A long, helical protein surface on which hydrophobic side chains are interspersed with charged ones poses a twofold chemical problem: a partner must cover the nonpolar patches while leaving the neighbouring polar groups either paired or solvated. The site considered here, on a DUF5082 domain-containing protein from Rossellomorea marisflavi, was of this kind.

The target sequence was: MEEYCKWEGIAILDVINTAKKAKYATEMTALINHLVKMQKVISAFDESVSYTKYGHQSYASDWTGETRSAYDSLVDELNMIENNVYDIHKELISEIKKEIANLAQKVKELE

The starting design, a 79-residue minibinder with two helices, was: DKTRMEEIEEYEEKLDGALAEQLEVKKELLELLESGDIDEDEFVEKAKELKKVAKRVRKVAKKLLKALKELAEEVAEEQ

In silico complex, binder last:
């Protein structure tokens, strides 16, 4: 009787833990896919940043007056925003990796 | 009722779209610069468009980061 009840409790806990591990594994897989995608995103962003630099180097020395002032203002503000986006991307990558590690630890604790 | 992971996926899709739009606007601006015949008003309007899209990229990236941090908090609270 007591041993039989003990085995029933172990079976119920095992089912609960198996479900939790499956949930965490699904979340880890999704985060790994996001990590890969974010690396591709930064590559596309780098290409976009290069377009502005190419135009600046190739053309802007010929402009003066209000058009030059508008261009300089665009470049300054765009550089600031793009630097912010690089910083955010670094934090995104770090957070994704940290969360993958946390989920992996939670799975290990249920084993 | 959207899960946190669904919210992350939505912001990721929005980020992809905003980055694609930003790249296209940058290509258009570069073409104007290379043409040599640009009207000042046309350049100013394209520059405004580029600034707007760049700000949207930043905003969506911030929202994605916030959603990811909220997921991390929810997972940490689970026992």

Each mutant was compared with the template, meaning the best design up to that point, which was initially the starting design. All structures and outcomes described here were predicted by computation, and none was checked by experiment.

With E12Q, the modelled interface was essentially unchanged. Glu12, in the binder's first helix, had hydrogen-bonded to target His34 and lain against target Lys37 and Met38. The neutral amide retained only a contact with His34, while binder Gln22 gained a hydrogen bond to target Glu82. The carboxylate therefore appeared dispensable.

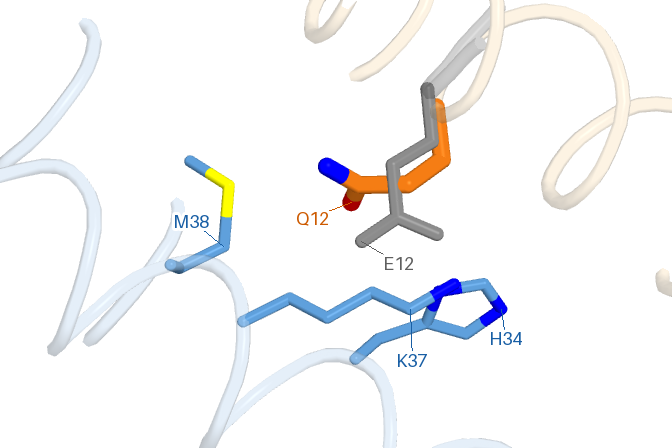
E12Q beside target His34, Lys37 and Met38, with the old side chain in gray, the new one in orange and target residues in blue. The close-ups each come from a single predicted structure, whose polar contacts are dashed; only those that persist from model to model count as bonds in the text.

The mutant E9D+A76L was neither a better nor a poorer predicted binder. In the first helix, the shorter Asp9 formed a hydrogen bond to target His34, which the glutamate had only grazed. Binder position 76, late in the second helix, stayed peripheral as either alanine or leucine, leaving the added hydrophobic surface little to cover.

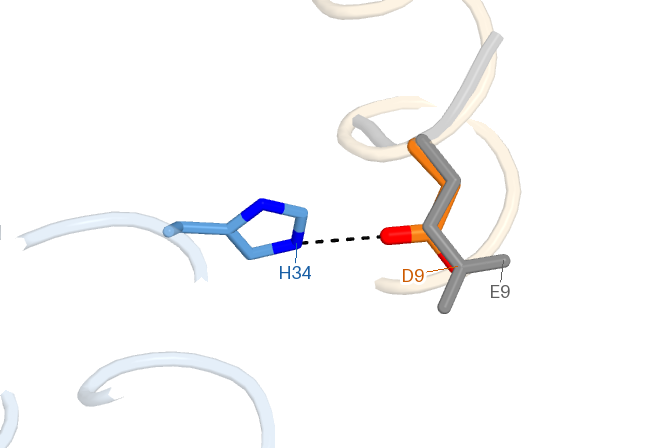
E9D beside target His34.

M5I also left the modelled interface about level. Met5, near the binder's amino terminus, had reached target Glu27, Ala30 and Leu31, whereas the shorter, branched isoleucine met only Ala30. Binder Leu71 came into contact with target Leu31, which may have compensated.

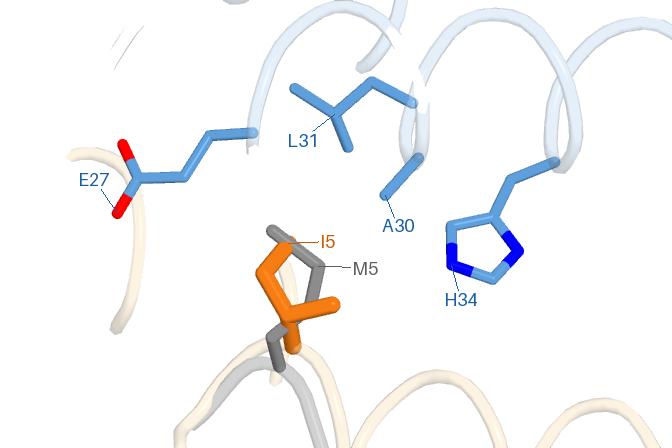
M5I with target Glu27, Ala30, Leu31 and His34.

On introducing E78K, the modelled interface deteriorated. From the binder's carboxy-terminal loop, Glu78 had made a salt bridge with target Lys23, a hydrogen bond to target Tyr24 and a backbone hydrogen bond to target Lys106. Lysine formed no lasting contact, probably because a positive charge was unwelcome near these basic residues.

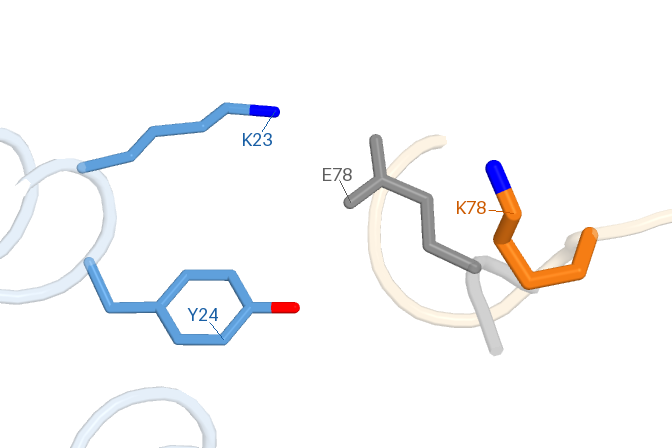
E78K with target Lys23 and Tyr24.

L30W made no appreciable difference to predicted binding. Leu30, in the first helix, had rested on target Tyr51 and Tyr54; the indole kept Tyr51 and exchanged Tyr54 for target Thr52 and Tyr71. Binder Leu23 and Phe43 lost their respective contacts with target Tyr51 and Trp63, suggesting that the larger ring merely redistributed the packing.

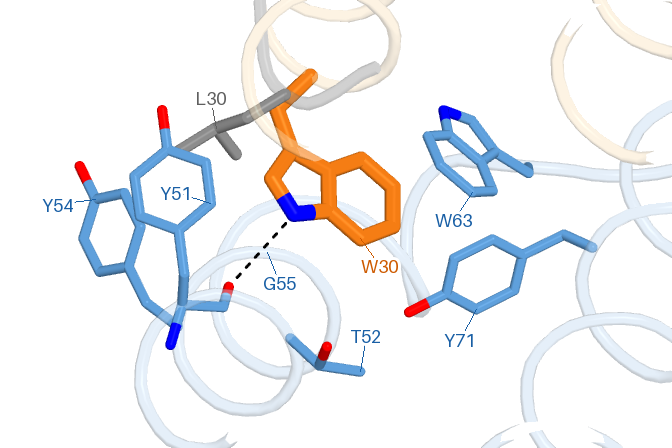
L30W among target Tyr51, Thr52, Tyr54, Gly55, Trp63 and Tyr71.

The combination I8L+K69Y was predicted to bind much like the template. Either isomer at binder position 8 touched target His34. In the second helix, Tyr69 replaced the lysine's salt bridge to target Glu91 with a hydrogen bond and lay against both Glu91 and Glu95, apparently an even exchange.

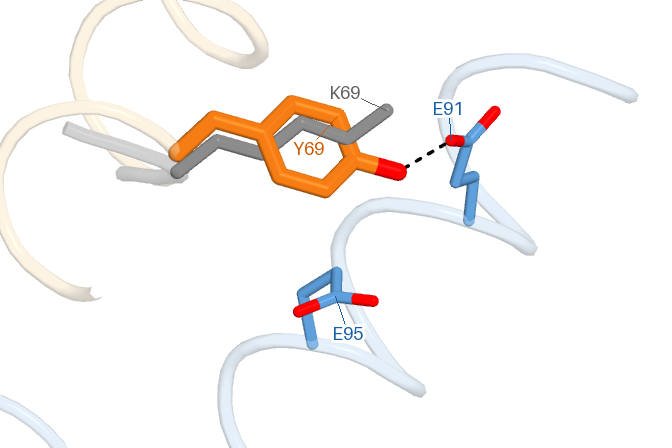
K69Y with target Glu91 and Glu95.

For E12T+E40Y, the modelled interface neither improved nor deteriorated. Binder Thr12, like glutamine before it, reached only target His34. Early in the second helix, Tyr40 removed an acid from the vicinity of target Glu66 and contacted target Thr67. Any relief of repulsion may have been offset by losses, including the salt bridge between binder Lys55 and target Glu77.

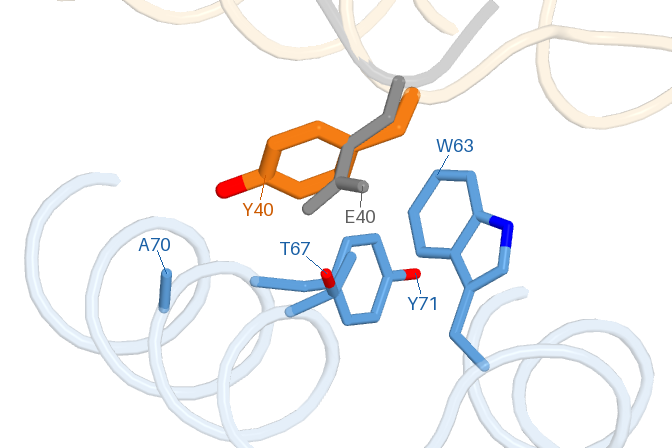
E40Y with target Trp63, Thr67, Ala70 and Tyr71, the old binder superimposed on the new pose.

E12F+L64K gave a poorer predicted binder. Binder Phe12 touched only target His34, without the former hydrogen bond, and Lys64 in the second helix gave up the leucine's hydrophobic contact with target Leu92. Binder Lys26 also lost hydrogen bonds farther along the interface. Placing a charge opposite a leucine was a plausible cause, although the two substitutions were not separated.

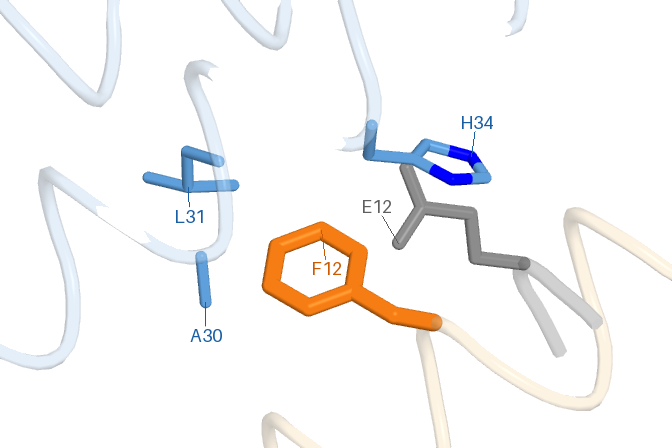
E12F with target Ala30, Leu31 and His34, the old binder superimposed on the new pose.

With L19V, the modelled interface improved, and this mutant became the template. Leu19, midway along the first helix, had contacted target Val41 and Phe45; valine sat against Ala44 and Phe45 instead. Binder Val57 now also reached Phe45, and binder Gln22 and Arg58 hydrogen-bonded to target Glu82 and Asn84, respectively, although hydrogen bonds to target Ser48 and Lys106 were lost. The smaller side chain may have let both helices settle around the target's phenyl ring.

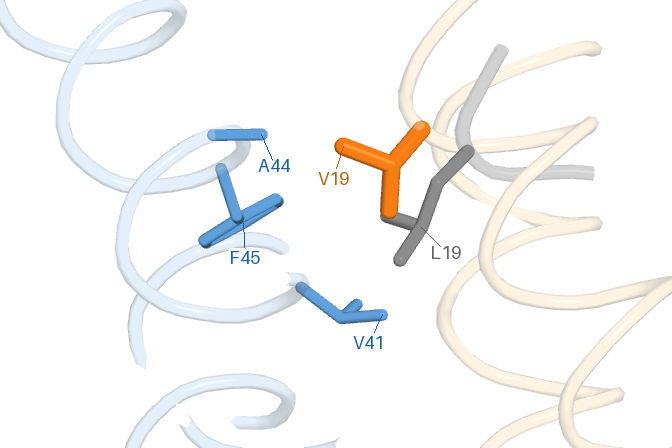
L19V with target Val41, Ala44 and Phe45.

V19L+I38Y was roughly equivalent to this template in predicted binding, and Val19 was retained. The restored leucine returned to target Val41, and binder Val57 withdrew from target Phe45. In the binder's connecting loop, Tyr38 only brushed target Trp63, on which isoleucine had rested. The contacts did not clearly explain why reversion cost nothing here, though new interactions between binder Lys26 and target His56 may have contributed.

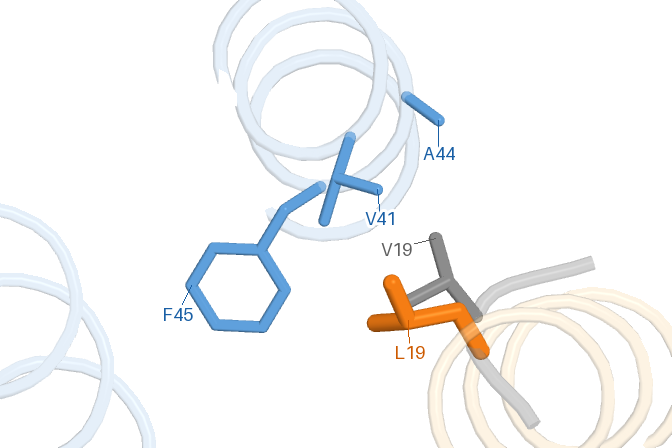
V19L with target Val41, Ala44 and Phe45.

The mutant E12L+L33Q was a better predicted binder, and both substitutions were carried forward. Binder Leu12 gave up the hydrogen bond to target His34 but spanned His34, Lys37 and Met38, a surface suited to an aliphatic group, while binder Glu13 paired with Lys37. Late in the first helix, Gln33 kept the leucine's contact with target Tyr59 and exchanged target Trp63 for Gly55. Neither substitution was made alone, so the gain could not be apportioned.

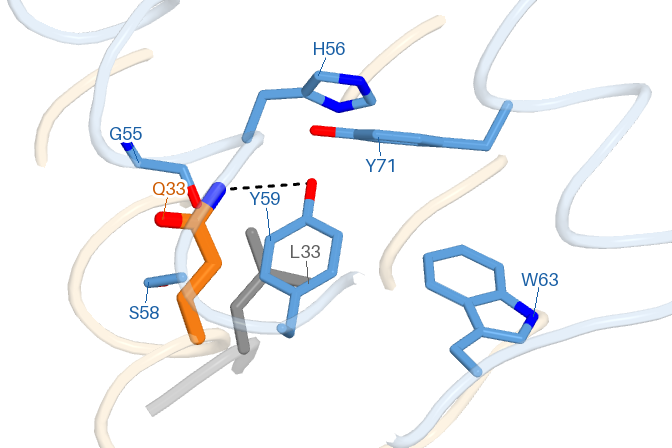
L33Q among target Gly55, His56, Ser58, Tyr59, Trp63 and Tyr71.

A54W caused the modelled interface to deteriorate sharply. Ala54, in the middle of the second helix, had only just reached target Leu78 and Ile81. Tryptophan lay against Ile81, but on the other helix binder Leu12 and Glu13 lost target Lys37, and binder Leu15 lost target Val41. Such distant losses suggested that the indole was too large for the space and displaced the binder.

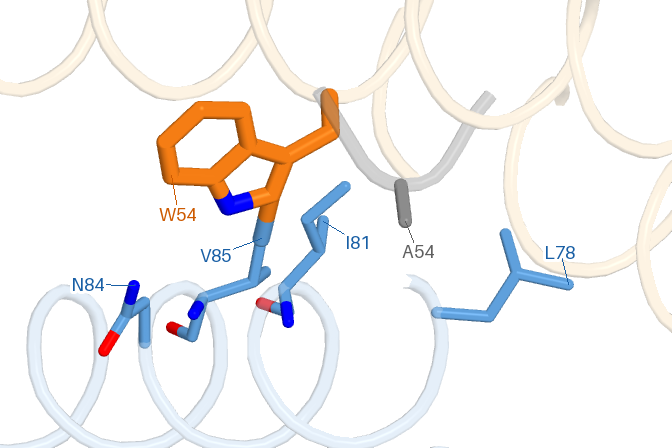
A54W with target Leu78, Ile81, Asn84 and Val85.

Predicted binding was little affected by F43V, which was not adopted at this stage. Valine, early in the second helix, preserved the phenylalanine's contacts with target Trp63 and Tyr71 and added target Tyr59, while binder Gln33 gained a hydrogen bond to Tyr71. This aromatic cluster did not seem to require an aromatic partner.

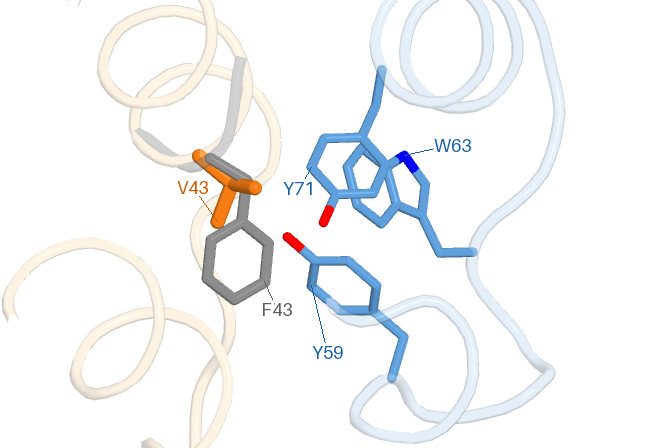
F43V with target Tyr59, Trp63 and Tyr71.

L65K+L68A yielded a poorer predicted binder. These leucines of the second helix had covered target Leu92 and Ile96, respectively. Binder Lys65 formed a salt bridge with target Glu91 and touched Ile88 but left Leu92, and binder Ala68 fell short of Ile96. The new ion pair apparently could not repay the lost hydrophobic burial, although the share of each substitution remained unresolved.

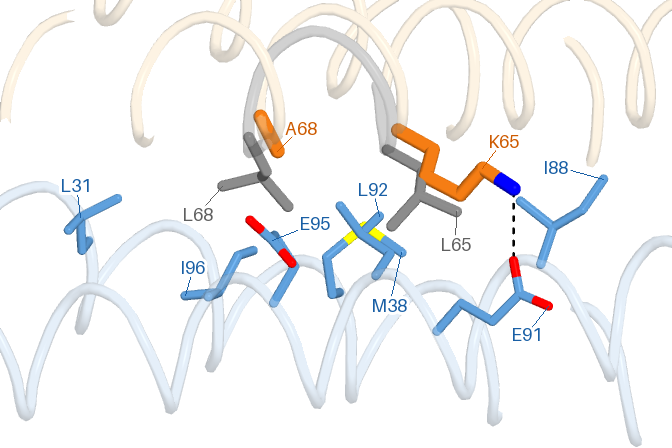
L65K+L68A with target Leu31, Met38, Ile88, Glu91, Leu92, Glu95 and Ile96.

With D16E, the modelled interface held steady. Both acids at this position in the first helix lay against target Val41, so the additional methylene preserved the charge and found no new partner. A hydrogen bond appeared between binder Gln33 and target Tyr71, without evident benefit.

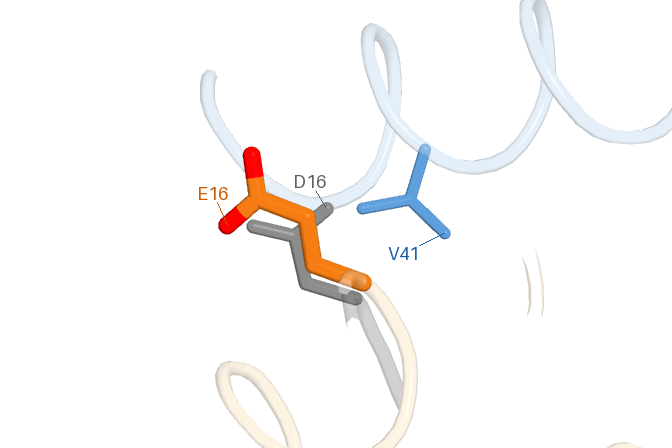
D16E beside target Val41.

D16Q+F43A was likewise on a par with the template as a predicted binder. Binder Gln16 maintained the contact with target Val41 without a charge, and even alanine at binder position 43 still reached target Trp63 and Tyr71. Binder Glu9 meanwhile formed a salt bridge with target Lys37, perhaps standing in for the acid removed nearby.

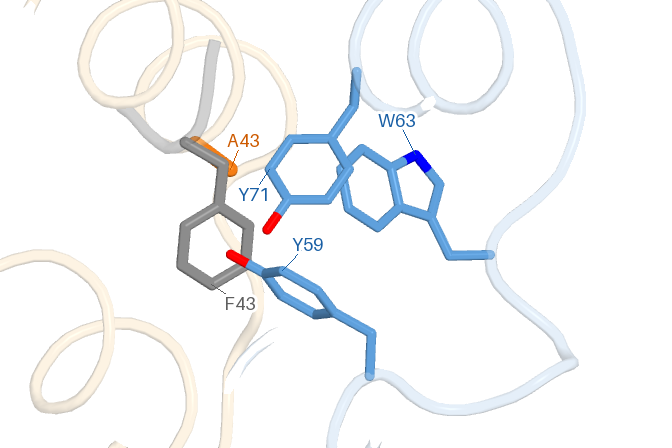
F43A with target Tyr59, Trp63 and Tyr71.

When K26A+F43V was introduced, the modelled interface improved, giving a new template. Lys26, in the first helix, had hydrogen-bonded to target Ser48 and Thr52 and paired with target Glu82; alanine simply rested on Ser48. Binder Val43 kept target Trp63 and Tyr71, while binder Leu30 gained target Tyr54 and Tyr59, and binder Leu15 gained target Met38. Because F43V alone had been neutral on the same template, the gain probably depended on K26A. Accommodating a long, charged side chain may have cost more than its polar bonds returned.

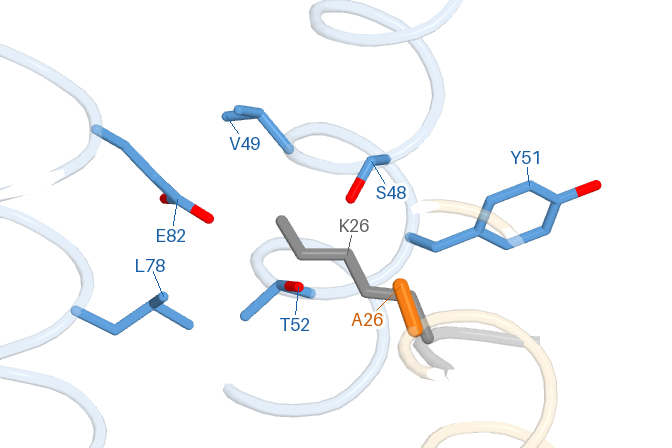
K26A among target Ser48, Val49, Tyr51, Thr52, Leu78 and Glu82.

K55F+L68F left predicted binding about where it was, and the template was kept. In the second helix, Phe55 touched target Ile81 as lysine had, and Phe68 extended beyond target Ile96 to Leu31, His34 and Leu92. However, binder Leu12 lost target Lys37, and binder Glu78 lost its hydrogen bond to target Tyr24, possibly cancelling the broader coverage.

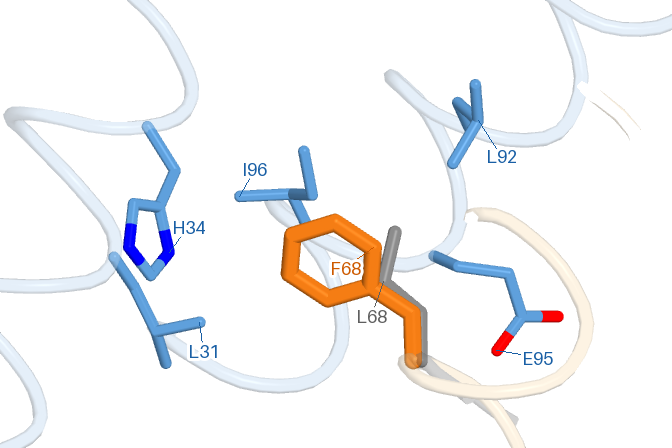
L68F with target Leu31, His34, Leu92, Glu95 and Ile96.

The best design overall thus carried E12L+L19V+K26A+L33Q+F43V. It was a far better predicted binder than the starting design, and its interface was modelled with confidence.

Its sequence was: DKTRMEEIEEYLEKLDGAVAEQLEVAKELLELQESGDIDEDEVVEKAKELKKVAKRVRKVAKKLLKALKELAEEVAEEQ

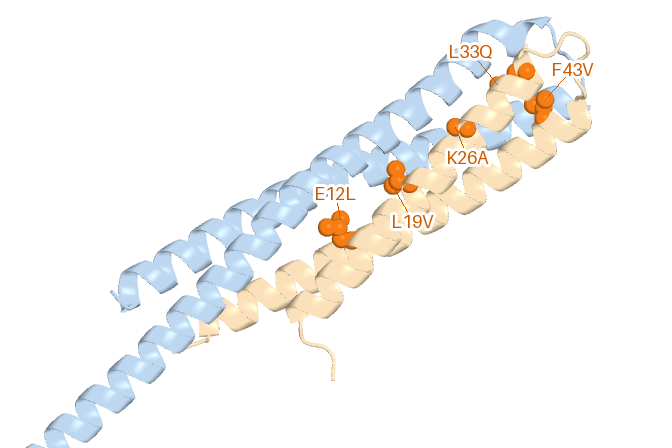
The final complex, with the target in pale blue, the binder in pale orange and side chains differing from the starting design as orange spheres.

Taken together, the predictions favored a largely aliphatic binding face of modest side-chain size, flanked by complementary charges. On the binder's first helix, this meant leucine at position 12 against target His34, Lys37 and Met38, valine at 19 beside target Phe45, and alanine at 26 against target Ser48, although the advantage of valine depended on context and Leu12 was favored in combination with Gln33. Binder Leu30, Gln33 and Val43 sufficed for the target's aromatic cluster. On the second helix, the predictions favored a small residue at 54 and hydrophobic residues across 64, 65 and 68, facing target Leu92 and Ile96. In the terminal loop, they favored an acid at 78 to pair with target Lys23.

The changes to avoid, according to the same predictions, were great bulk at binder position 54, charge reversal at 78, and combinations that replaced the leucines at 64, 65 and 68 with lysine or alanine. No mutant with an added aromatic ring improved on its template, and extra hydrogen bonds were no guarantee of progress. What the models of this target appeared to reward was a set of side chains sized to let both binder helices lie closely along its surface.